# Shaping a Minibinder for an Apiospora VOC Domain Protein

A methionine stands out on one helix of the target, a large nonpolar side chain among mostly charged and polar neighbors. The target is a VOC domain-containing protein from Apiospora, and the design is a helical minibinder of 74 residues.

Target sequence: MSSSSGNSSSSIAKVRSLDHLVLTVQNLQASVRFYESVLGMRHTTFSSGEGDSKTERHALVFGNQKINLHVKGREFEPKARRAQPGSADLCFLVDEDVEMVAARLRNQRADVEALEGGGVVDRTGARSKLRSVYVRDPDGNLVELSNEVGDSEMGGIKDVPGMEEVPVNPS

Starting binder: QEEEEEAEELLASGGPLNRKQYNVLKRFYIALLDQLDELRAAFEEAGDDEERERIDKEEDAVGASADAAQRRLQ

Structure prediction before any mutation:
């Protein structure tokens, strides 16, 4: 539902969505294990390239999106100018109640580094307030797992003391 | 106290959960996981084998309840 108007919107292009991103990783298997077991992503592999340059490529699939994985020192071109492990700060929206996620991390994956003592904290998201738990992946990337909460006014972020519950699944 | 009894009744029932019931069971589940962490610490601190055996039995019971709660919440 784009509104066209007589106003002077003149950008070269209009981005609709983020399709994918690339993470540069130090240890492929460690990253795959983390993203599969903690975030429920699915690891896929495929061959690409021509002739003798055929190489195995790796991706993590979730929903309608993906993250491509490049191993440090064996990145595919073109790549980020400073492709480095541990430089990303990512926020993922999850369906599970993050209070349950945080408790499961403490109980079942205490080896995963969690910030704020593994607690759920309030943050500001793109469309609403967020309730979030923060962890680090194997390369030290910051990974935020979040539920959206019911404050849709982005210009007027308000303290909401004592928010207890996250959105439930639609059913 | 009363909330724990409600949660145990919800575990015994098989019907759909409304939002209030879901939140009750969620809090119960989280408390069970915290209790498991406490029991594991108590196991390490136990002074004899009889106490360790009692803690193991309690861990099994709490764990079974946590598993049941998790299934109900899915």
């Amino acid at each position: 539902m784009s509104s066209s108007s007589g106003n002077s919107s003149s950008s070269i292009a209009k981005v609709r969505s983020l399709d994918h991103l690339v993470l540069t990783v130090q240890n492929l298997q460690a990253s795959v294990r983390f993203y599969e077991s903690v975030l429920g992503m699915r690891h896929t592999t495929f061959s690409s390239g021509e002739g003798d340059s055929k190489t195995e490529r790796h991706a993590l699939v979730f929903g309608n999106q993906k993250i491509n994985l490049h191993v440090k020192g064996r990145e595919f071109e073109p790549k980020a100018r400073r492709a480095q492990p541990g430089s990303a700060d990512l926020c993922f929206l999850v369906d599970e109640d993050v209070e349950m996620v945080a408790a499961r991390l403490r109980n079942q994956r205490a080896d995963v580094e969690a910030l704020e003592g593994g607690g759920v904290v309030d943050r500001t998201g793109a469309r609403s307030k967020l309730r979030s738990v923060y962890v680090r992946d194997p390369d030290g990337n910051l990974v935020e797992l979040s539920n959206e909460v019911g404050d849709s006014e982005m210009g007027g972020i308000k303290d909401v003391p004592g928010m207890e519950e996250v959105p439930v699944n639609p059913s | 106290q009363e909330e724990e009894e409600e949660a145990e009744e919800l575990l015994a029932s098989g019907g759909p959960l409304n939002r209030k019931q879901y939140n009750v069971l969620k809090r119960f589940y989280i408390a069970l996981l915290d209790q498991l962490d406490e029991l594991r610490a108590a196991f390490e601190e136990a002074g004899d084998d009889e106490e360790r055996e009692r803690i193991d039995k309690e861990e099994d019971a709490v764990g079974a309840s946590a598993d049941a709660a998790q299934r109900r919440l899915q």

All structures here are predicted, and every change in binding is computed from them rather than measured. Residues cited with numbers up to 74 belong to the binder, and those with higher numbers to the target.

## 1. R19Q

R19Q is predicted to make little or no difference to binding relative to the starting design. Position 19, on binder helix 2, trades a positive charge for a neutral amide. Neither version can be placed reliably on the target, so there are no contacts to compare. The starting design stays.

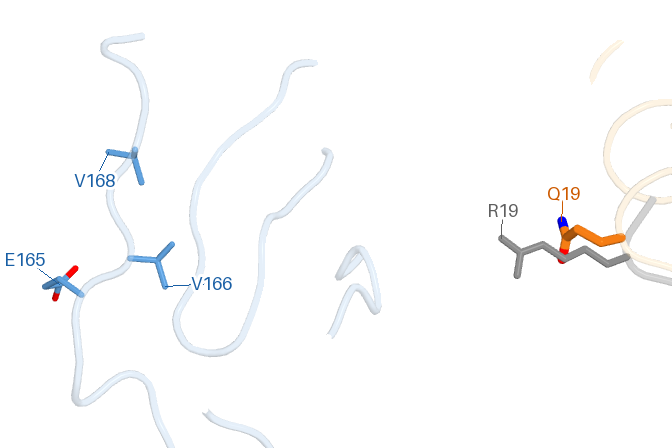
R19Q with target Glu165, Val166 and Val168; close-ups show the old side chain in gray, the new one in orange and target residues in blue. In every panel, a dashed line is a polar contact in that particular model; the description keeps to bonds found in a majority of the models.

## 2. R19D

As modelled, R19D likely leaves complex formation unaffected. With the charge reversed, the binder's placement is still uncertain, which suggests that charge at this position is not what limits the design. Arg19 is retained.

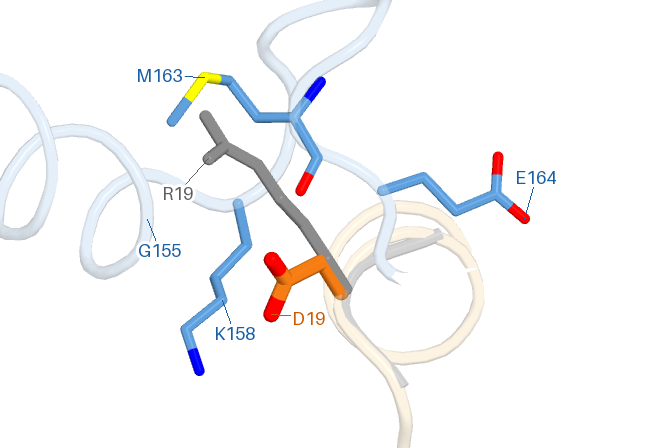
R19D, with the old binder laid onto the new pose, beside target Gly155, Lys158, Met163 and Glu164.

## 3. Y22W

The Y22W variant is predicted to bind more tightly than the starting design. With Tyr22 the binder has no dependable placement, whereas Trp22, on helix 2, rests against target Met100. The larger indole ring plausibly offers a better surface for methionine's flexible, sulfur-containing side chain. This variant becomes the best design so far.

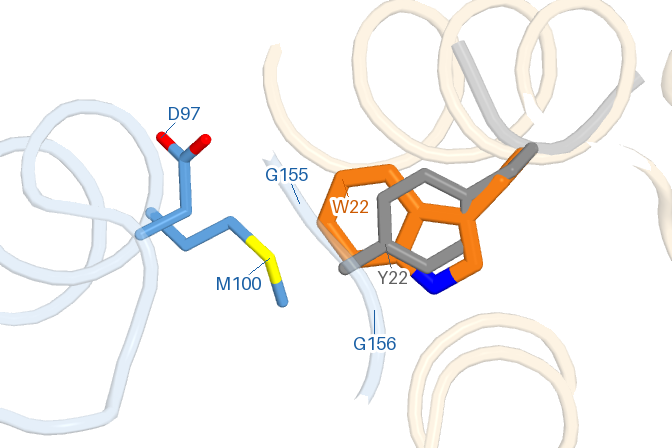
Y22W, with the old binder overlaid on the new pose, and target Asp97, Met100, Gly155 and Gly156.

## 4. Q70G

Following Q70G, the binder is expected to bind about as tightly as the best design so far. Gln70, on helix 3, only grazes target Arg104. Gly70 makes no lasting contact, and the binder shifts. So marginal a contact appears to contribute little, and the mutation is not kept.

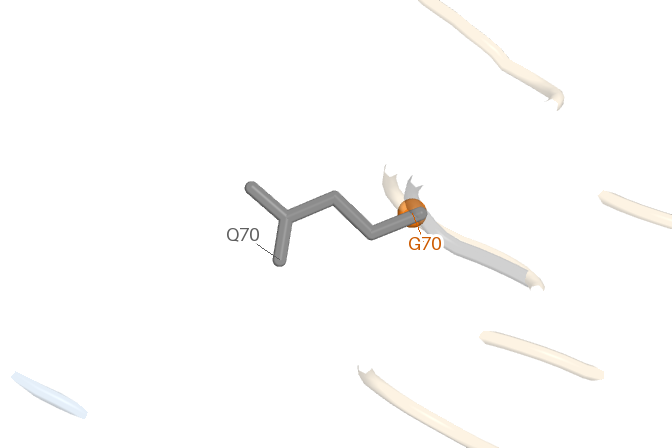
Q70G, with the old binder overlaid on the new pose and no target residue near enough to draw.

## 5. D37V

D37V is predicted to improve binding greatly. Asp37, on helix 2, both packs against target Asn107 and hydrogen-bonds to it. Val37 keeps only the packing, in an adjusted pose. Partly burying a carboxylate means stripping away water, and the hydrogen bond may not repay that cost, which valine avoids. D37V joins Y22W in the best design so far.

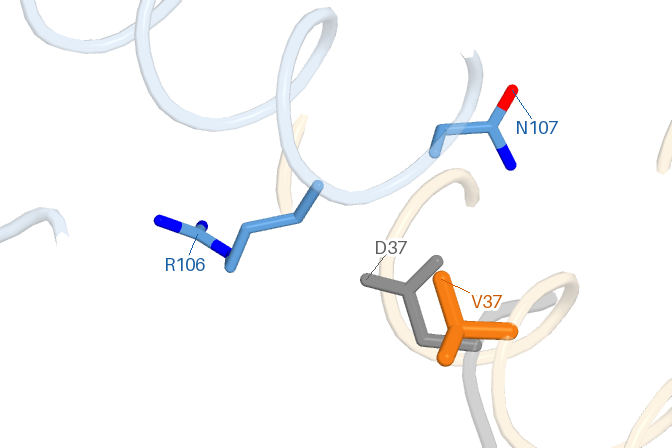
D37V beside target Arg106 and Asn107.

## 6. R40F

R40F is computed to disfavor complex formation strongly. Arg40, on helix 2, hydrogen-bonds to the backbone of target Asn107. Phe40 has no side-chain donor and merely brushes Met100 and Arg104. The binder also moves, and its Leu73 loses contact with Met100. The arginine seems to help hold the binder in register, and it stays.

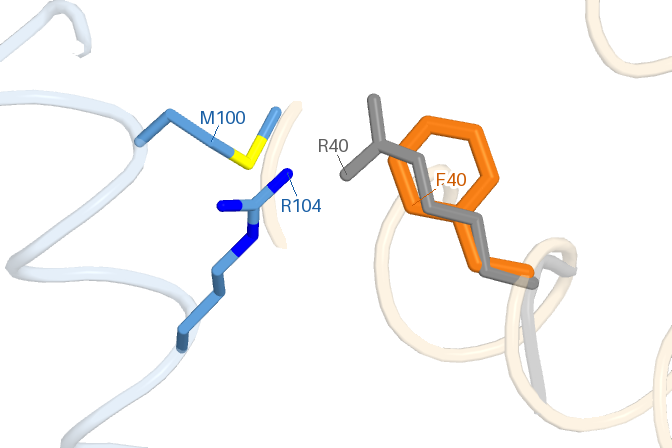
R40F, with the old binder superimposed on the new pose, and target Met100 and Arg104.

## 7. L33Y

The L33Y variant is predicted to bind far less tightly than the best design so far. Leu33, on helix 2, nestles against target Ala103, Arg104 and Asn107, and its backbone hydrogen-bonds to Asn107. Tyr33 touches the same residues and adds packing and a hydrogen bond with Gln108, while binder Leu36 settles against Asn107.

However, the backbone hydrogen bond disappears, and binder Ile30 leaves Met100. The bulky ring may gain its reach at the expense of a close fit. Leu33 is retained.

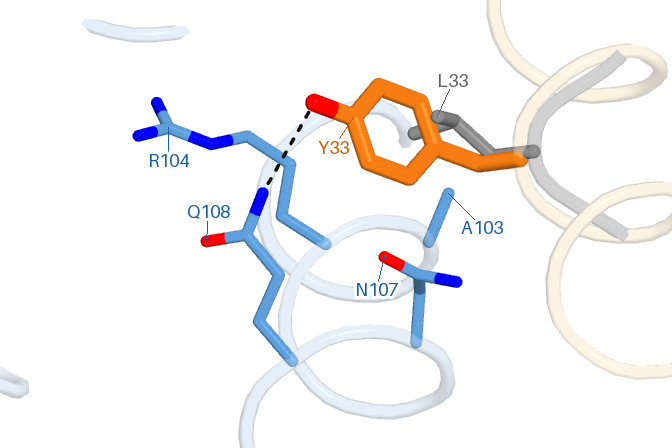
L33Y with target Ala103, Arg104, Asn107 and Gln108.

## 8. D34E

Following D34E, the binder is expected to bind much less tightly. Asp34, on helix 2, forms a salt bridge with target Arg106, and so does Glu34, so the contacts alone do not explain the loss. The binder does shift, perhaps to accommodate the extra methylene group. Asp34 stays.

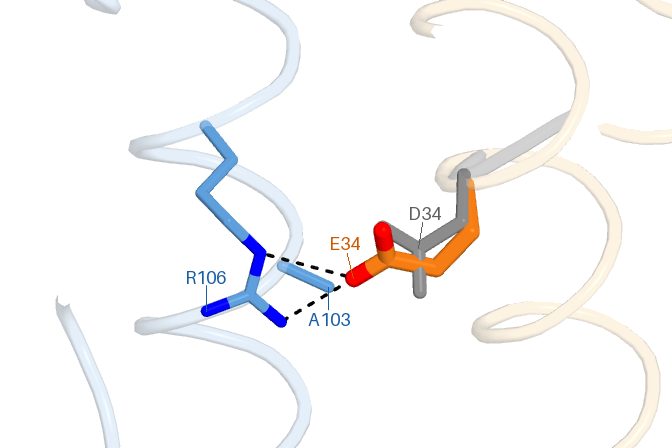
D34E beside target Ala103 and Arg106.

## 9. L36Q

L36Q is predicted to improve binding by a wide margin. Leu36, on helix 2, makes only glancing contact with target Asn107, whereas Gln36 hydrogen-bonds to it. Amides can both donate and accept hydrogen bonds, which plausibly makes glutamine the better partner for this asparagine. L36Q is carried forward with Y22W and D37V.

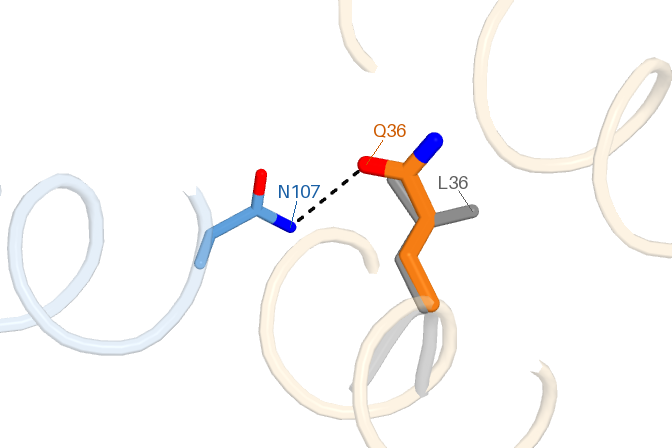
L36Q, with the old binder laid onto the new pose, beside target Asn107.

## 10. L33I

As modelled, L33I likely disfavors complex formation. Ile33 preserves the packing against target Ala103 and Asn107, along with the backbone hydrogen bond, but loses Arg104 as the pose changes. Isoleucine branches closer to the backbone than leucine does, so the same volume may fill this space less well. The mutation is dropped.

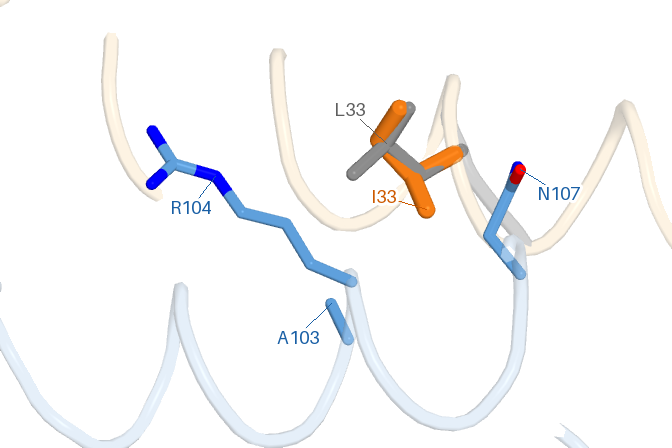
L33I, with the old binder overlaid on the new pose, and target Ala103, Arg104 and Asn107.

## 11. Q74I

The Q74I variant is predicted to bind about as tightly as the best design so far. Gln74, in the loop at the binder's C terminus, has no persistent partner. Ile74 reaches target Met100 in a shifted pose. Chain ends tend to be mobile, which may limit the value of this added contact. Gln74 remains.

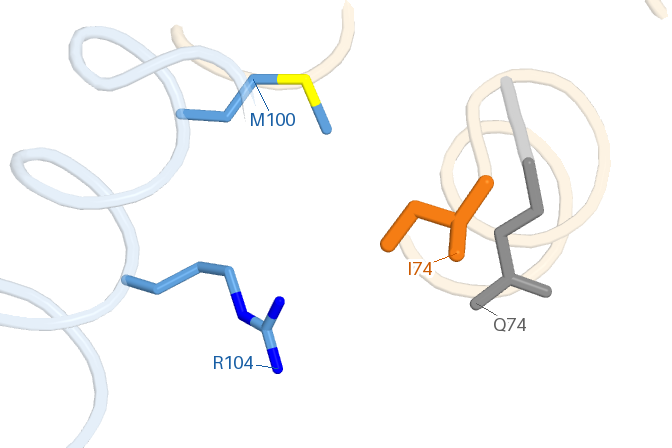
Q74I with target Met100 and Arg104.

## 12. R40W

Following R40W, the binder is expected to bind far less tightly. In the best design so far, Arg40 hydrogen-bonds to both the backbone and the side chain of target Asn107. Trp40 scarcely meets that residue, and the binder moves. As with phenylalanine, a rigid ring seems unable to replace arginine's long reach and hydrogen-bonding tip. Arg40 is kept.

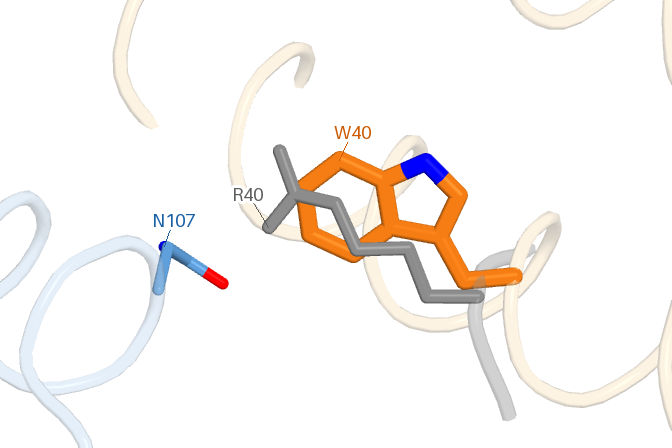
R40W beside target Asn107.

## 13. K26M

K26M is predicted to impair binding severely. Lys26, on helix 2, lies against target Asp97 and Met100 and forms salt bridges with Asp97 and Glu99. With Met26, the binder can no longer be placed reliably. Methionine is similarly long and flexible but uncharged, which suggests that charge pairing anchors this end of the interface. Lys26 stays.

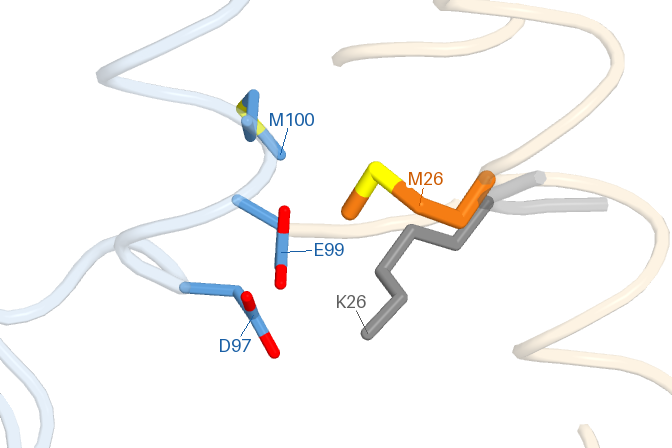
K26M with target Asp97, Glu99 and Met100.

## 14. V37N

V37N is computed to disfavor complex formation sharply. Asn37 packs against target Asn107, as valine does, and adds a hydrogen bond to it. Yet the binder shifts, and its Tyr29 loses a hydrogen bond to Arg104. Aspartate and asparagine both bond to Asn107 from here and both fare worse than valine, so nonpolar packing appears to suit the position better. Val37 is retained.

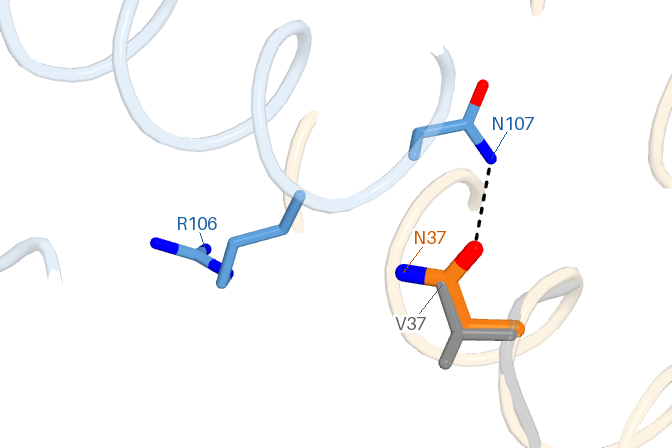
V37N, with the old binder superimposed on the new pose, beside target Arg106 and Asn107.

## 15. D34Y

The D34Y variant is predicted to bind much less tightly than the best design so far. The salt bridge to target Arg106 is gone, and the binder adopts a different pose, with Tyr34 against target Val160. Taken with D34E, this suggests that both the charge and the short length of aspartate matter. The mutation is not kept.

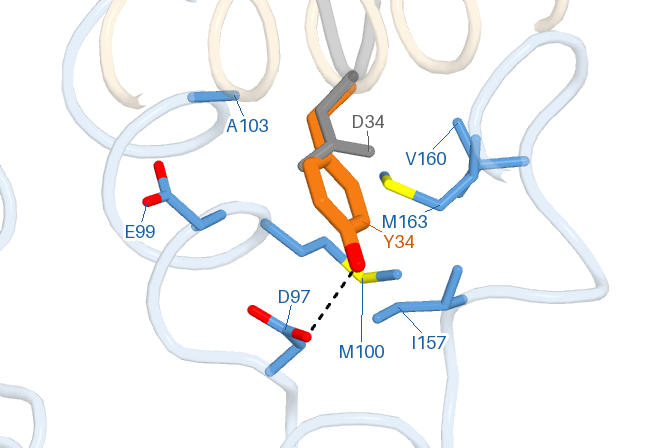
D34Y, with the old binder laid onto the new pose, and target Asp97, Glu99, Met100, Ala103, Ile157, Val160 and Met163.

## What this target wants from a binder

The best design overall is Y22W + L36Q + D37V. It has a confidently modelled interface and is predicted to bind far better than the starting design.

Final binder: QEEEEEAEELLASGGPLNRKQWNVLKRFYIALLDQQVELRAAFEEAGDDEERERIDKEEDAVGASADAAQRRLQ

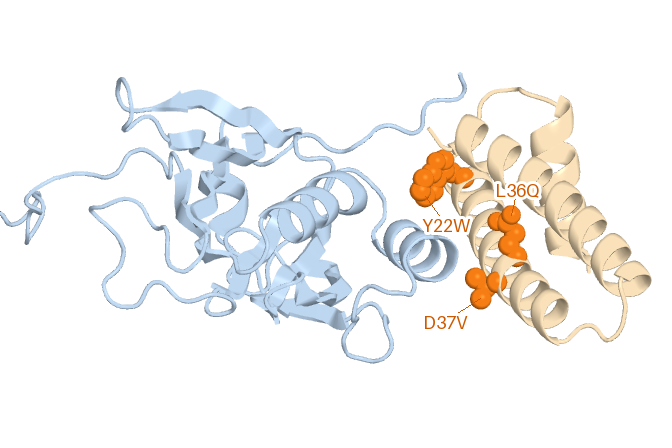
The final complex, with the target in pale blue, the binder in pale orange and side chains that differ from the start as orange spheres.

The predictions favor an interface carried by binder helix 2, with nonpolar packing around target Met100. Binder Trp22, Lys26, Tyr29 and Ile30 all touch this methionine, joined by Leu73 from helix 3, and Tyr29 also hydrogen-bonds to Arg104. Tryptophan is favored over tyrosine at position 22, and leucine is the best of the residues tried at 33, against Ala103, Arg104 and Asn107.

Around this packing, the predictions favor closely matched charges: lysine at 26 for target Asp97 and Glu99, and the short aspartate at 34 for Arg106. Target Asn107 is best served by a mixed set of partners, with hydrogen bonds from Gln36, Arg40 and the Leu33 backbone, and a small nonpolar valine at 37.

The changes to avoid, by these predictions, are loss of the charge at 26, a bulkier or beta-branched residue at 33, a longer or aromatic one at 34, a small polar one at 37, and aromatic rings at 40. The mutations tried at 19, 70 and 74 make little computed difference. An added hydrogen bond is favored only where the rest of the interface keeps its fit.